The target is phosphohistidine phosphatase: MTQQRRLIVLRHAKADWPDVPDELRPLAERGRADAAAAGRWLAAHGLVPDRVLCSTAVRTRQTWELAEPALGGAPELVLEPRAYKGEVDELIGLVRALPPMVRTAMLVGHRPEVQELVLALAGERESEPLERLREKFATAGIAVLDVPGEWSQLVPGSVELTEYAVPRG

The starting design is a 64-residue minibinder: HLSPSQREMLAELARVVRAYRRGKIKSYNELLKELAKVVGMSVEELQKDEFLREQLEKIIEYYE

The two are predicted to dock like this:
Amino acid sequence: MTQQRRLIVLRHAKADWPDVPDELRPLAERGRADAAAAGRWLAAHGLVPDRVLCSTAVRTRQTWELAEPALGGAPELVLEPRAYKGEVDELIGLVRALPPMVRTAMLVGHRPEVQELVLALAGERESEPLERLREKFATAGIAVLDVPGEWSQLVPGSVELTEYAVPRG
Amino acid sequence: HLSPSQREMLAELARVVRAYRRGKIKSYNELLKELAKVVGMSVEELQKDEFLREQLEKIIEYYE
Repeated sequence: MTQQRRLIVLRHAKADWPDVPDELRPLAERGRADAAAAGRWLAAHGLVPDRVLCSTAVRTRQTWELAEPALGGAPELVLEPRAYKGEVDELIGLVRALPPMVRTAMLVGHRPEVQELVLALAGERESEPLERLREKFATAGIAVLDVPGEWSQLVPGSVELTEYAVPRG
Repeated sequence: HLSPSQREMLAELARVVRAYRRGKIKSYNELLKELAKVVGMSVEELQKDEFLREQLEKIIEYYE
């Protein structure tokens, strides 16, 4: 019947502080190393997305750009302004709108919204990864969620957080 | 035990940082000016206070 889908939630790596608008802030040198490490971690765990929804911020785009080489694939990248400006309900809507053929999706976004998203999807189901993520969703942190059924029928509280990792370069 | 004034200051700092995140504050220097206002300091004083700068950076990092 319906096969499980995976949602990978990646918070951008550490950003720098030049005198620019927030959306244009680039990664710091440490963030660049960590973004590459995130890509290697994903590859080592067989977590290669079919589709990447990426915030329009420079720091999220750079995080993906540095992670991607380790993955060996060419997923479709979608730059999504609502992943930069939107609240949790908009992020849920973006995930629900994913095409049925997408099996593994990645969302590259920002705190607190991506942390709130994972907490809302996992609901009241406690686990060691969820406890860690509730305390802090670190820069370059990766949450892996098992989604039961179709994207369009995603129900908050019905998703399992199976992994929370913070690879470092 | 957070005091009411401590909670109010943290909330105002968060509001300013979110305004920067949303593009209402258009540069990092403008962000520093608004944060300095919240904590009751000049920008020069804020930039010289290493401990306070570090705490404000943590708040900013939380909302990015």

The site on the target is rich in basic side chains, with Arg11, Arg25, Arg59 and Arg111 around His12 and His110. It also includes a loop bearing Trp17 and Asp19, and the acidic residues Glu87 and Glu113. The binder meets it with helix 1, the start of helix 2, and helix 4 with its short C-terminal tail. Nothing here has been assayed: the structures and all effects on binding are a model's predictions.

Each design is made from the baseline, meaning the best design so far, and compared with it. All mutations are in the binder.

Problem: What happens when Tyr63, in the binder's tail, is mutated to Glu?

Solution: The predicted effect is strongly negative. Tyr63 rests against target Pro112, and with Glu there the model finds no reliable placement for the binder. An aromatic ring is a good partner for proline's nonpolar ring, and a carboxylate is probably a poor substitute.

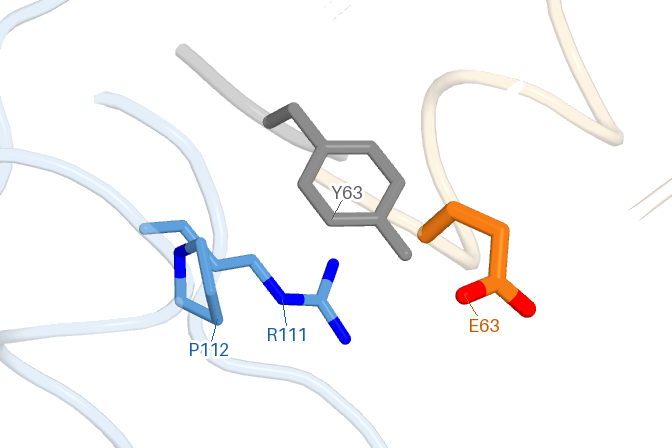
Tyr63 to Glu, overlaid on the earlier pose, with the old side chain gray, the new one orange, and target Arg111 and Pro112 blue. Only one of the repeated predictions is pictured each time, with dashes for its possible hydrogen bonds; a bond that most other predictions lack is treated as absent in the text.

Problem: How does Arg21 to Tyr, in helix 1, compare with the baseline?

Solution: It has a large negative predicted effect. Arg21 forms a salt bridge with target Glu113, hydrogen-bonds with target Tyr84 and lies against target His110. The Tyr design has no trustworthy bound structure, plausibly because a rigid, neutral ring cannot reproduce arginine's charge and hydrogen bonding.

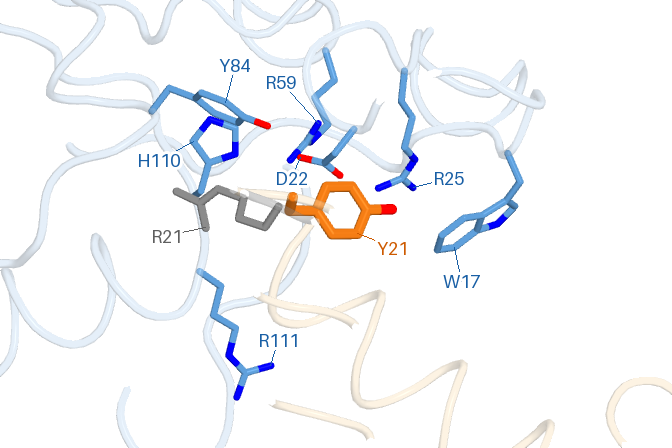
Arg21 to Tyr, overlaid on the earlier pose, among target Asp22, Arg59, Tyr84 and His110.

Problem: In helix 4, what does Ile60 to Phe do?

Solution: The predicted effect is negative. Ile60 sits against target Trp17, but with Phe the binder's position becomes uncertain. Although two aromatic rings can stack, this spot may not accommodate a broad, rigid side chain.

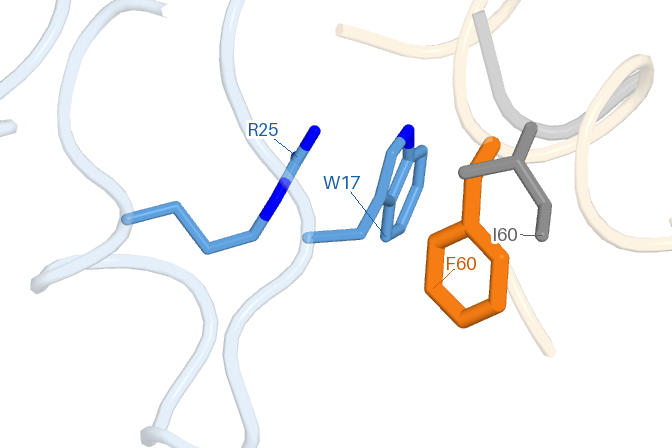
Ile60 to Phe, beside target Trp17 and Arg25.

Problem: A design pairs Tyr62 to Lys, in helix 4, with Glu64 to Gln, at the C-terminus. How does it fare?

Solution: Together they have a negative predicted effect. In the baseline, Tyr62 lies against target Arg111 and Pro112, while Glu64 forms a salt bridge with target Arg25. The new design cannot be placed with confidence. Removing an acid and adding a base probably suits this basic site poorly, though neither mutation can be blamed individually.

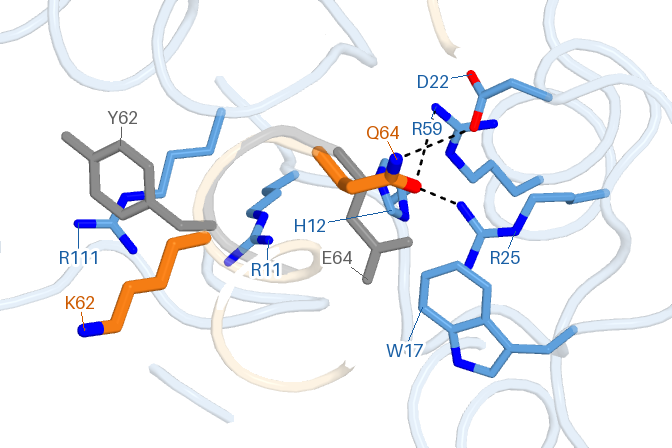
Tyr62 to Lys and Glu64 to Gln, with target His12, Arg25, Arg59 and Arg111.

Problem: What follows from Ser27 to Thr, in the loop before helix 2, together with Glu64 to Asp?

Solution: The predicted effect is strongly positive, and this design becomes the baseline. Ser27 only grazes the target, whereas Thr27 presses against target Asp19 and hydrogen-bonds to it. Asp64 keeps the salt bridge to target Arg25, adds one to target Arg59 and touches target Trp17, though it also sits near the like-charged target Asp22. The shorter acid may fit better among the arginines, and Thr may steady the loop, but the gain belongs to the pair.

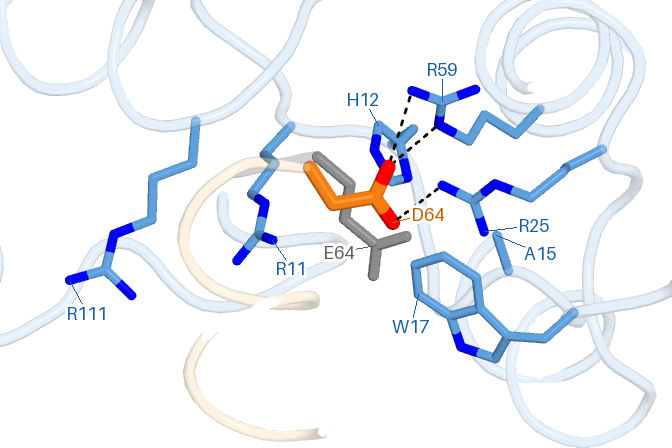
Glu64 to Asp, among target Arg11, His12, Trp17, Arg25, Arg59 and Arg111.

Problem: How does the model judge Asn29 to His, in helix 2, combined with Glu61 to Trp, in helix 4?

Solution: It predicts a large negative effect. His29 keeps a backbone hydrogen bond to target Asp19 but loses asparagine's side-chain bond and packing there. Trp61 gives up a salt bridge with target Lys14 and instead leans on target Arg11, Lys136 and Thr139. Binder Tyr20 and Arg21 also lose some packing. The new nonpolar contact apparently fails to repay these losses, and either mutation could be responsible.

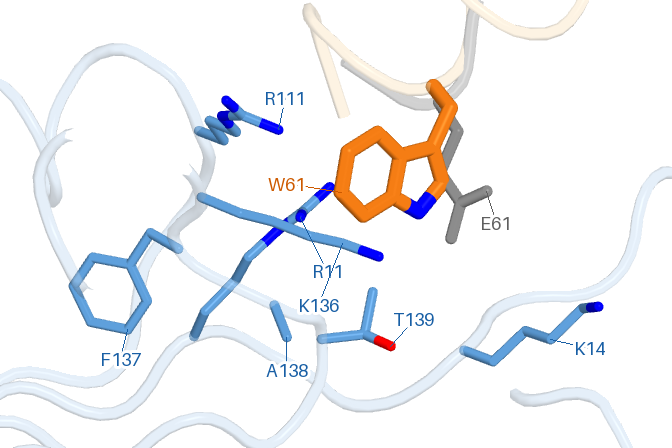
Glu61 to Trp, near target Arg11, Lys14, Lys136 and Thr139.

Problem: What if Asn29 to His is instead paired with Asp64 to Leu, at the C-terminus?

Solution: The predicted effect is strongly negative. The mutations remove the amide that bonds to target Asp19 and the acid that bridges target Arg25 and Arg59, and no dependable bound arrangement emerges. A hydrocarbon side chain seems ill suited to an arginine-lined pocket, but His29 may share the blame.

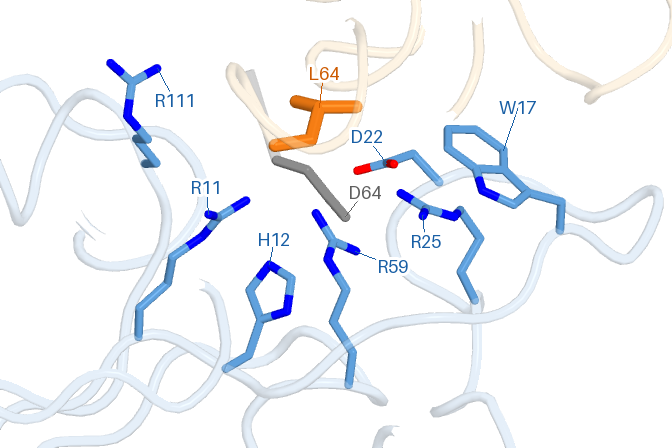
Asp64 to Leu, among target His12, Trp17, Arg25 and Arg59.

Problem: Near the start of helix 2, what comes of Asn29 to Pro alone?

Solution: A large negative effect is predicted. Asn29 hydrogen-bonds to target Asp19 through both backbone and side chain, while Pro29 makes no lasting contact. Binder Tyr20 also loses its hold on target Val20, Pro21 and Arg25. Proline has neither a backbone NH nor a side-chain donor, which likely explains why it cannot engage the aspartate.

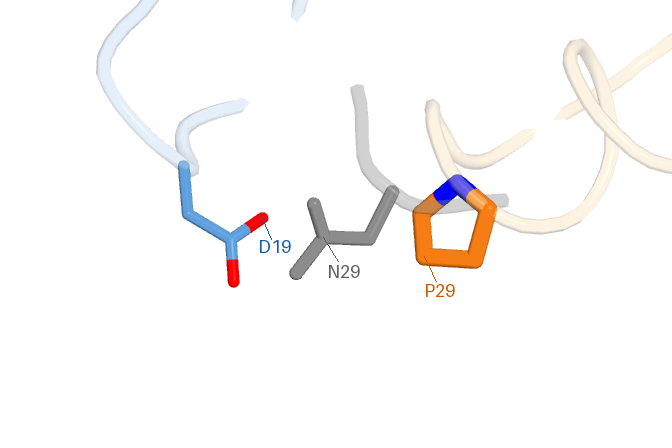
Asn29 to Pro, beside target Asp19.

Problem: At the same position, how does Asn29 to Arg fare?

Solution: Its predicted effect is negative. Arg29 retains the backbone hydrogen bond to target Asp19, but the side-chain bond and packing disappear, and no salt bridge replaces them. Opposite charges need suitable geometry to pair, and the short amide appears to have the reach this spot requires.

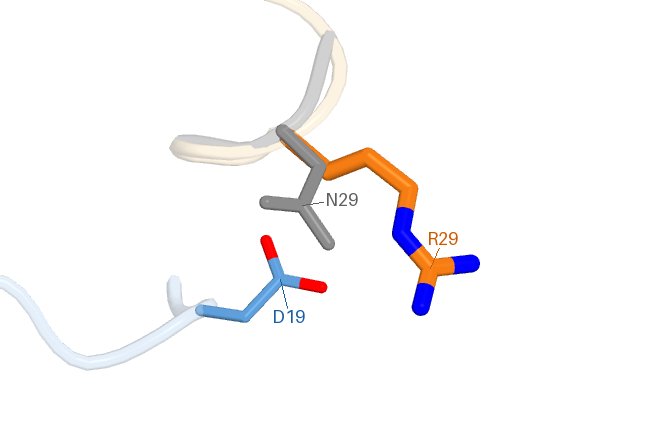
Asn29 to Arg, beside target Asp19.

Problem: What does Asp64 to Gly do at the end of the tail?

Solution: The predicted effect is strongly negative. Asp64 combines backbone hydrogen bonds to target Arg11, His12 and Arg111 with salt bridges to target Arg25 and Arg59. Glycine could in principle keep the backbone bonds, yet the model no longer settles on a bound position. This single mutation suggests that the acidic side chain is an anchor, though added flexibility may also hurt.

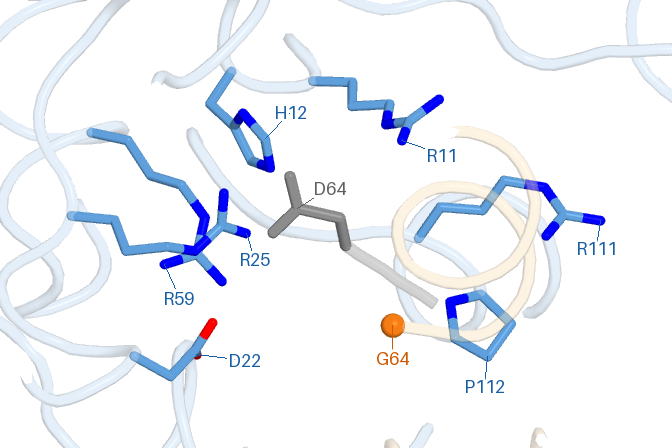
Asp64 to Gly, with target Arg11, His12, Arg25, Arg59 and Arg111.

Problem: Back in helix 1, what is the result of Arg21 to Val?

Solution: The effect is predicted to be large and negative. Arg21 reaches target Tyr84, His110 and Glu113, whereas the Val design has no reliable placement. Valine is short, uncharged and less favorable in helices. Taken with the Tyr result, this points to a need for arginine's long, charged, hydrogen-bonding side chain.

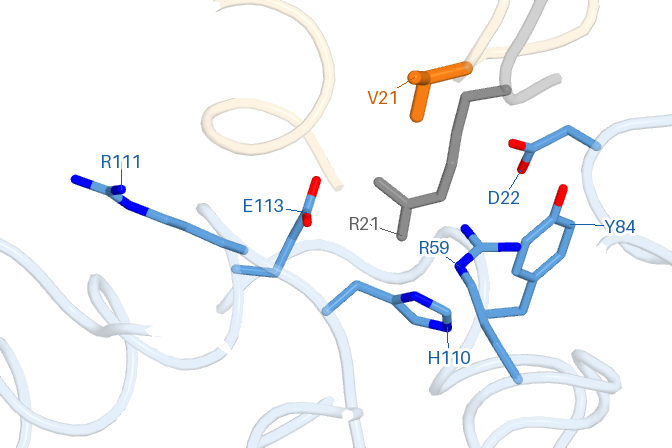
Arg21 to Val, near target Tyr84, His110 and Glu113.

Problem: How does Tyr62 to Ile, at the end of helix 4, change the prediction?

Solution: The predicted effect is strongly negative. Tyr62 lies against target Arg111 and Pro112, which Ile62 hardly reaches. Binder Tyr20 also loses contact with target Val20, Pro21 and Arg25. Hydrophobicity alone seems insufficient here, and the ring's reach and flat face may help seat the whole binder.

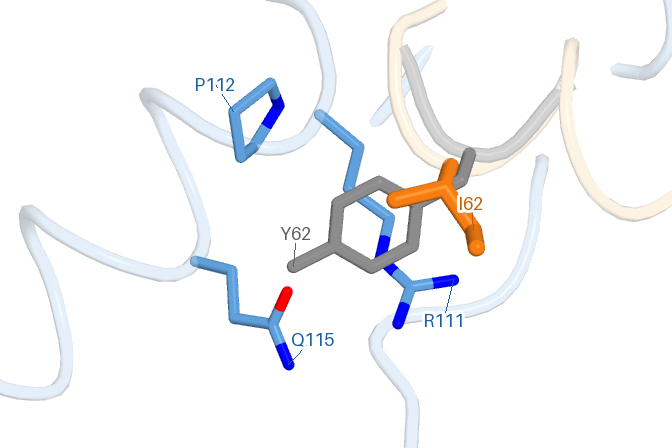
Tyr62 to Ile, beside target Arg111, Pro112 and Gln115.

Problem: What about Tyr62 to Lys on its own?

Solution: Here the predicted effect is negative. Lys62 only brushes target Arg111 and Pro112, where the ring makes close contact, and binder Thr27 loses its packing against target Asp19. A slender chain probably covers this surface poorly, and its charge offers no attraction to the arginine.

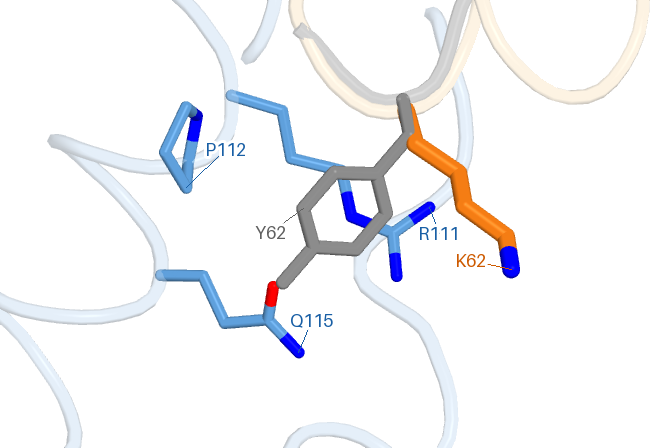
Tyr62 to Lys, beside target Arg111, Pro112 and Gln115.

Problem: Earlier in helix 4, what does Lys58 to Glu do?

Solution: The predicted effect is positive, so Glu58 joins Thr27 and Asp64 in the baseline. Neither Lys58 nor Glu58 touches the target consistently, so contacts do not explain the gain. A more negative binder may suit the basic site at a distance, but that is conjecture.

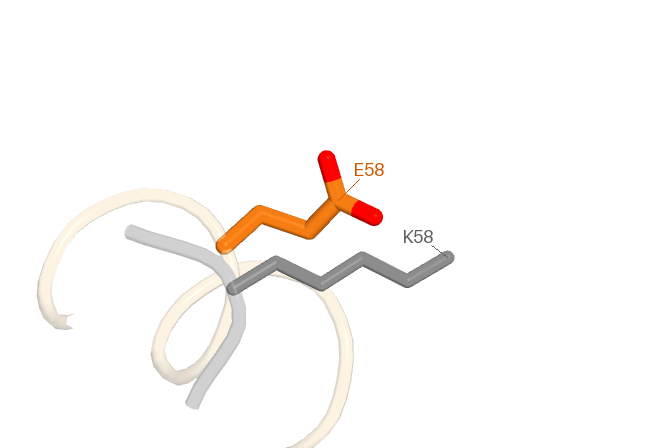
Lys58 to Glu, with no target residue near enough to be drawn.

Problem: How does a design with both Tyr62 to Met and Asp64 to Gln compare?

Solution: The pair has a negative predicted effect. Met62 makes a backbone hydrogen bond to target Arg111 but lacks tyrosine's packing. Gln64 holds target His12, His110 and Arg111 through its backbone, without the salt bridges to target Arg25 and Arg59. Binder Tyr20 shifts too, gaining contacts with target Trp17 and Asp22 while losing those with Val20, Pro21 and Arg25. The missing ring and the missing charge could both contribute.

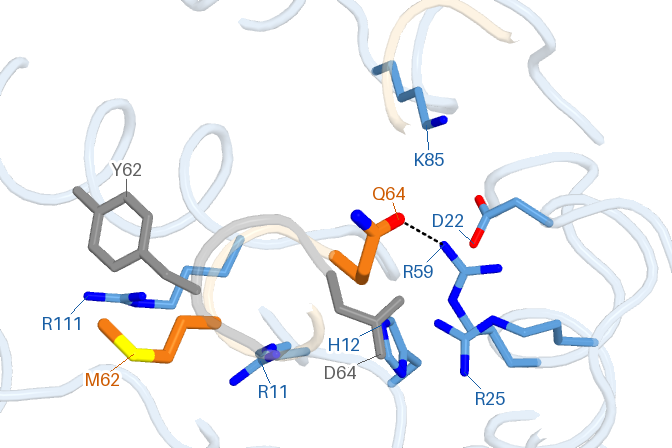
Tyr62 to Met and Asp64 to Gln, with target His12, Arg25, Arg59 and Arg111.

Problem: Where helix 4 meets the tail, what follows from Glu61 to Leu plus Tyr63 to Leu?

Solution: The model predicts a strongly negative effect. The mutations remove an acid that can pair with target Lys14 and the ring that rests on target Pro112, and the binder's placement becomes uncertain. Leucine offers neither charge nor an aromatic face, so either loss might account for the result.

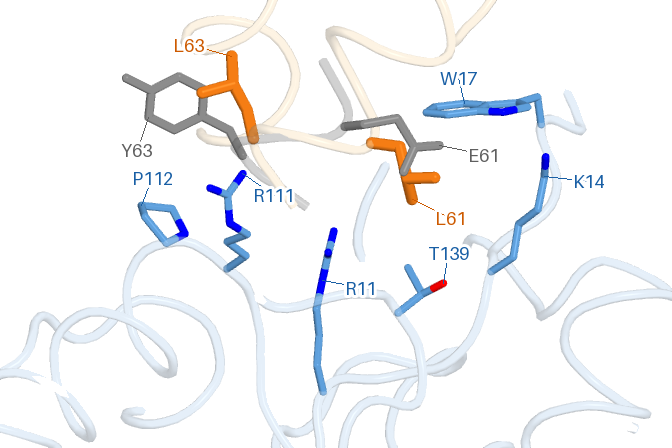
Glu61 to Leu and Tyr63 to Leu, near target Arg11, Lys14, Arg111 and Pro112.

Problem: In helix 4, what is the result of Ile60 to Lys?

Solution: The predicted effect is positive, and Lys60 enters the baseline. Like Ile, it lies against target Trp17. Elsewhere, binder Tyr20 gains contact with that tryptophan, Glu61 gains a salt bridge to target Arg111, and Asp64 gains a hydrogen bond to target His12. In exchange, Arg21 loses packing against target Tyr84, as does Asp64 against target Trp17. Lysine's flexible chain may fit along the ring where Phe does not, and a cation-pi attraction is possible.

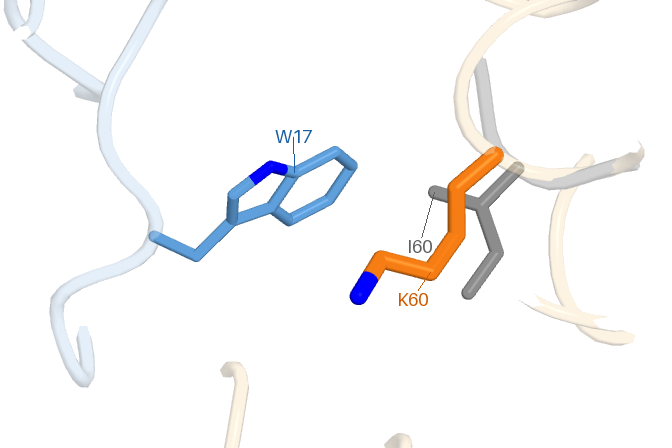
Ile60 to Lys, beside target Trp17.

The best design overall carries Ser27 to Thr, Lys58 to Glu, Ile60 to Lys and Glu64 to Asp. Relative to the start, their combined predicted effect is strongly positive, and the interface is modelled with confidence.

Its sequence is: HLSPSQREMLAELARVVRAYRRGKIKTYNELLKELAKVVGMSVEELQKDEFLREQLEEIKEYYD

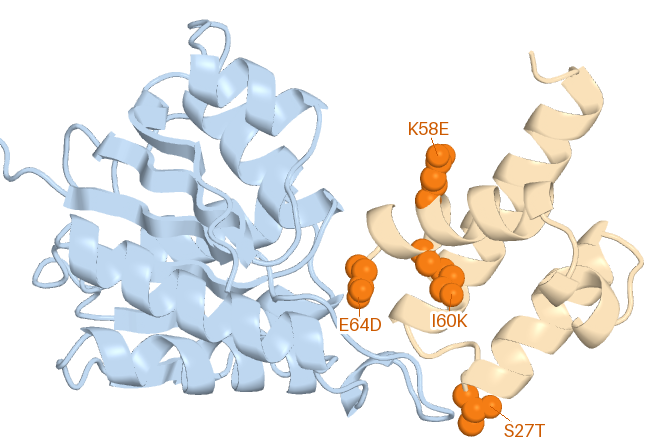
The whole final complex, with the target pale blue, the binder pale orange and the side chains that differ from the start as orange spheres.

Against this target, the predictions favor a binder whose C-terminal end combines acids with aromatic rings. Binder Asp64 bridges target Arg25 and Arg59, and in the final design binder Glu61 pairs with target Arg11 and Arg111. Between them, Tyr62 and Tyr63 cover the surface around target Pro112. Position 60, against target Trp17, does best with Lys, followed by Ile, while Glu is preferred to Lys at position 58 despite making no steady contact.

In helix 1, the predictions favor Arg21 for its reach to target Tyr84 and Glu113. Binder Tyr20 lies along the target's Trp17 loop, and binder Arg18 and Arg22 pair with target Glu87, though these three positions are untested. Target Asp19 is best served by compact polar side chains, with binder Asn29 supported by single mutations and Thr27 only as part of a pair.

The predictions argue against replacing the rings at binder positions 62 and 63, removing the acid at 64, or putting Phe at 60, Tyr or Val at 21, or Pro or Arg at 29. His at 29 and nonpolar side chains at 61 also look unfavorable, although that evidence comes only from combined mutations.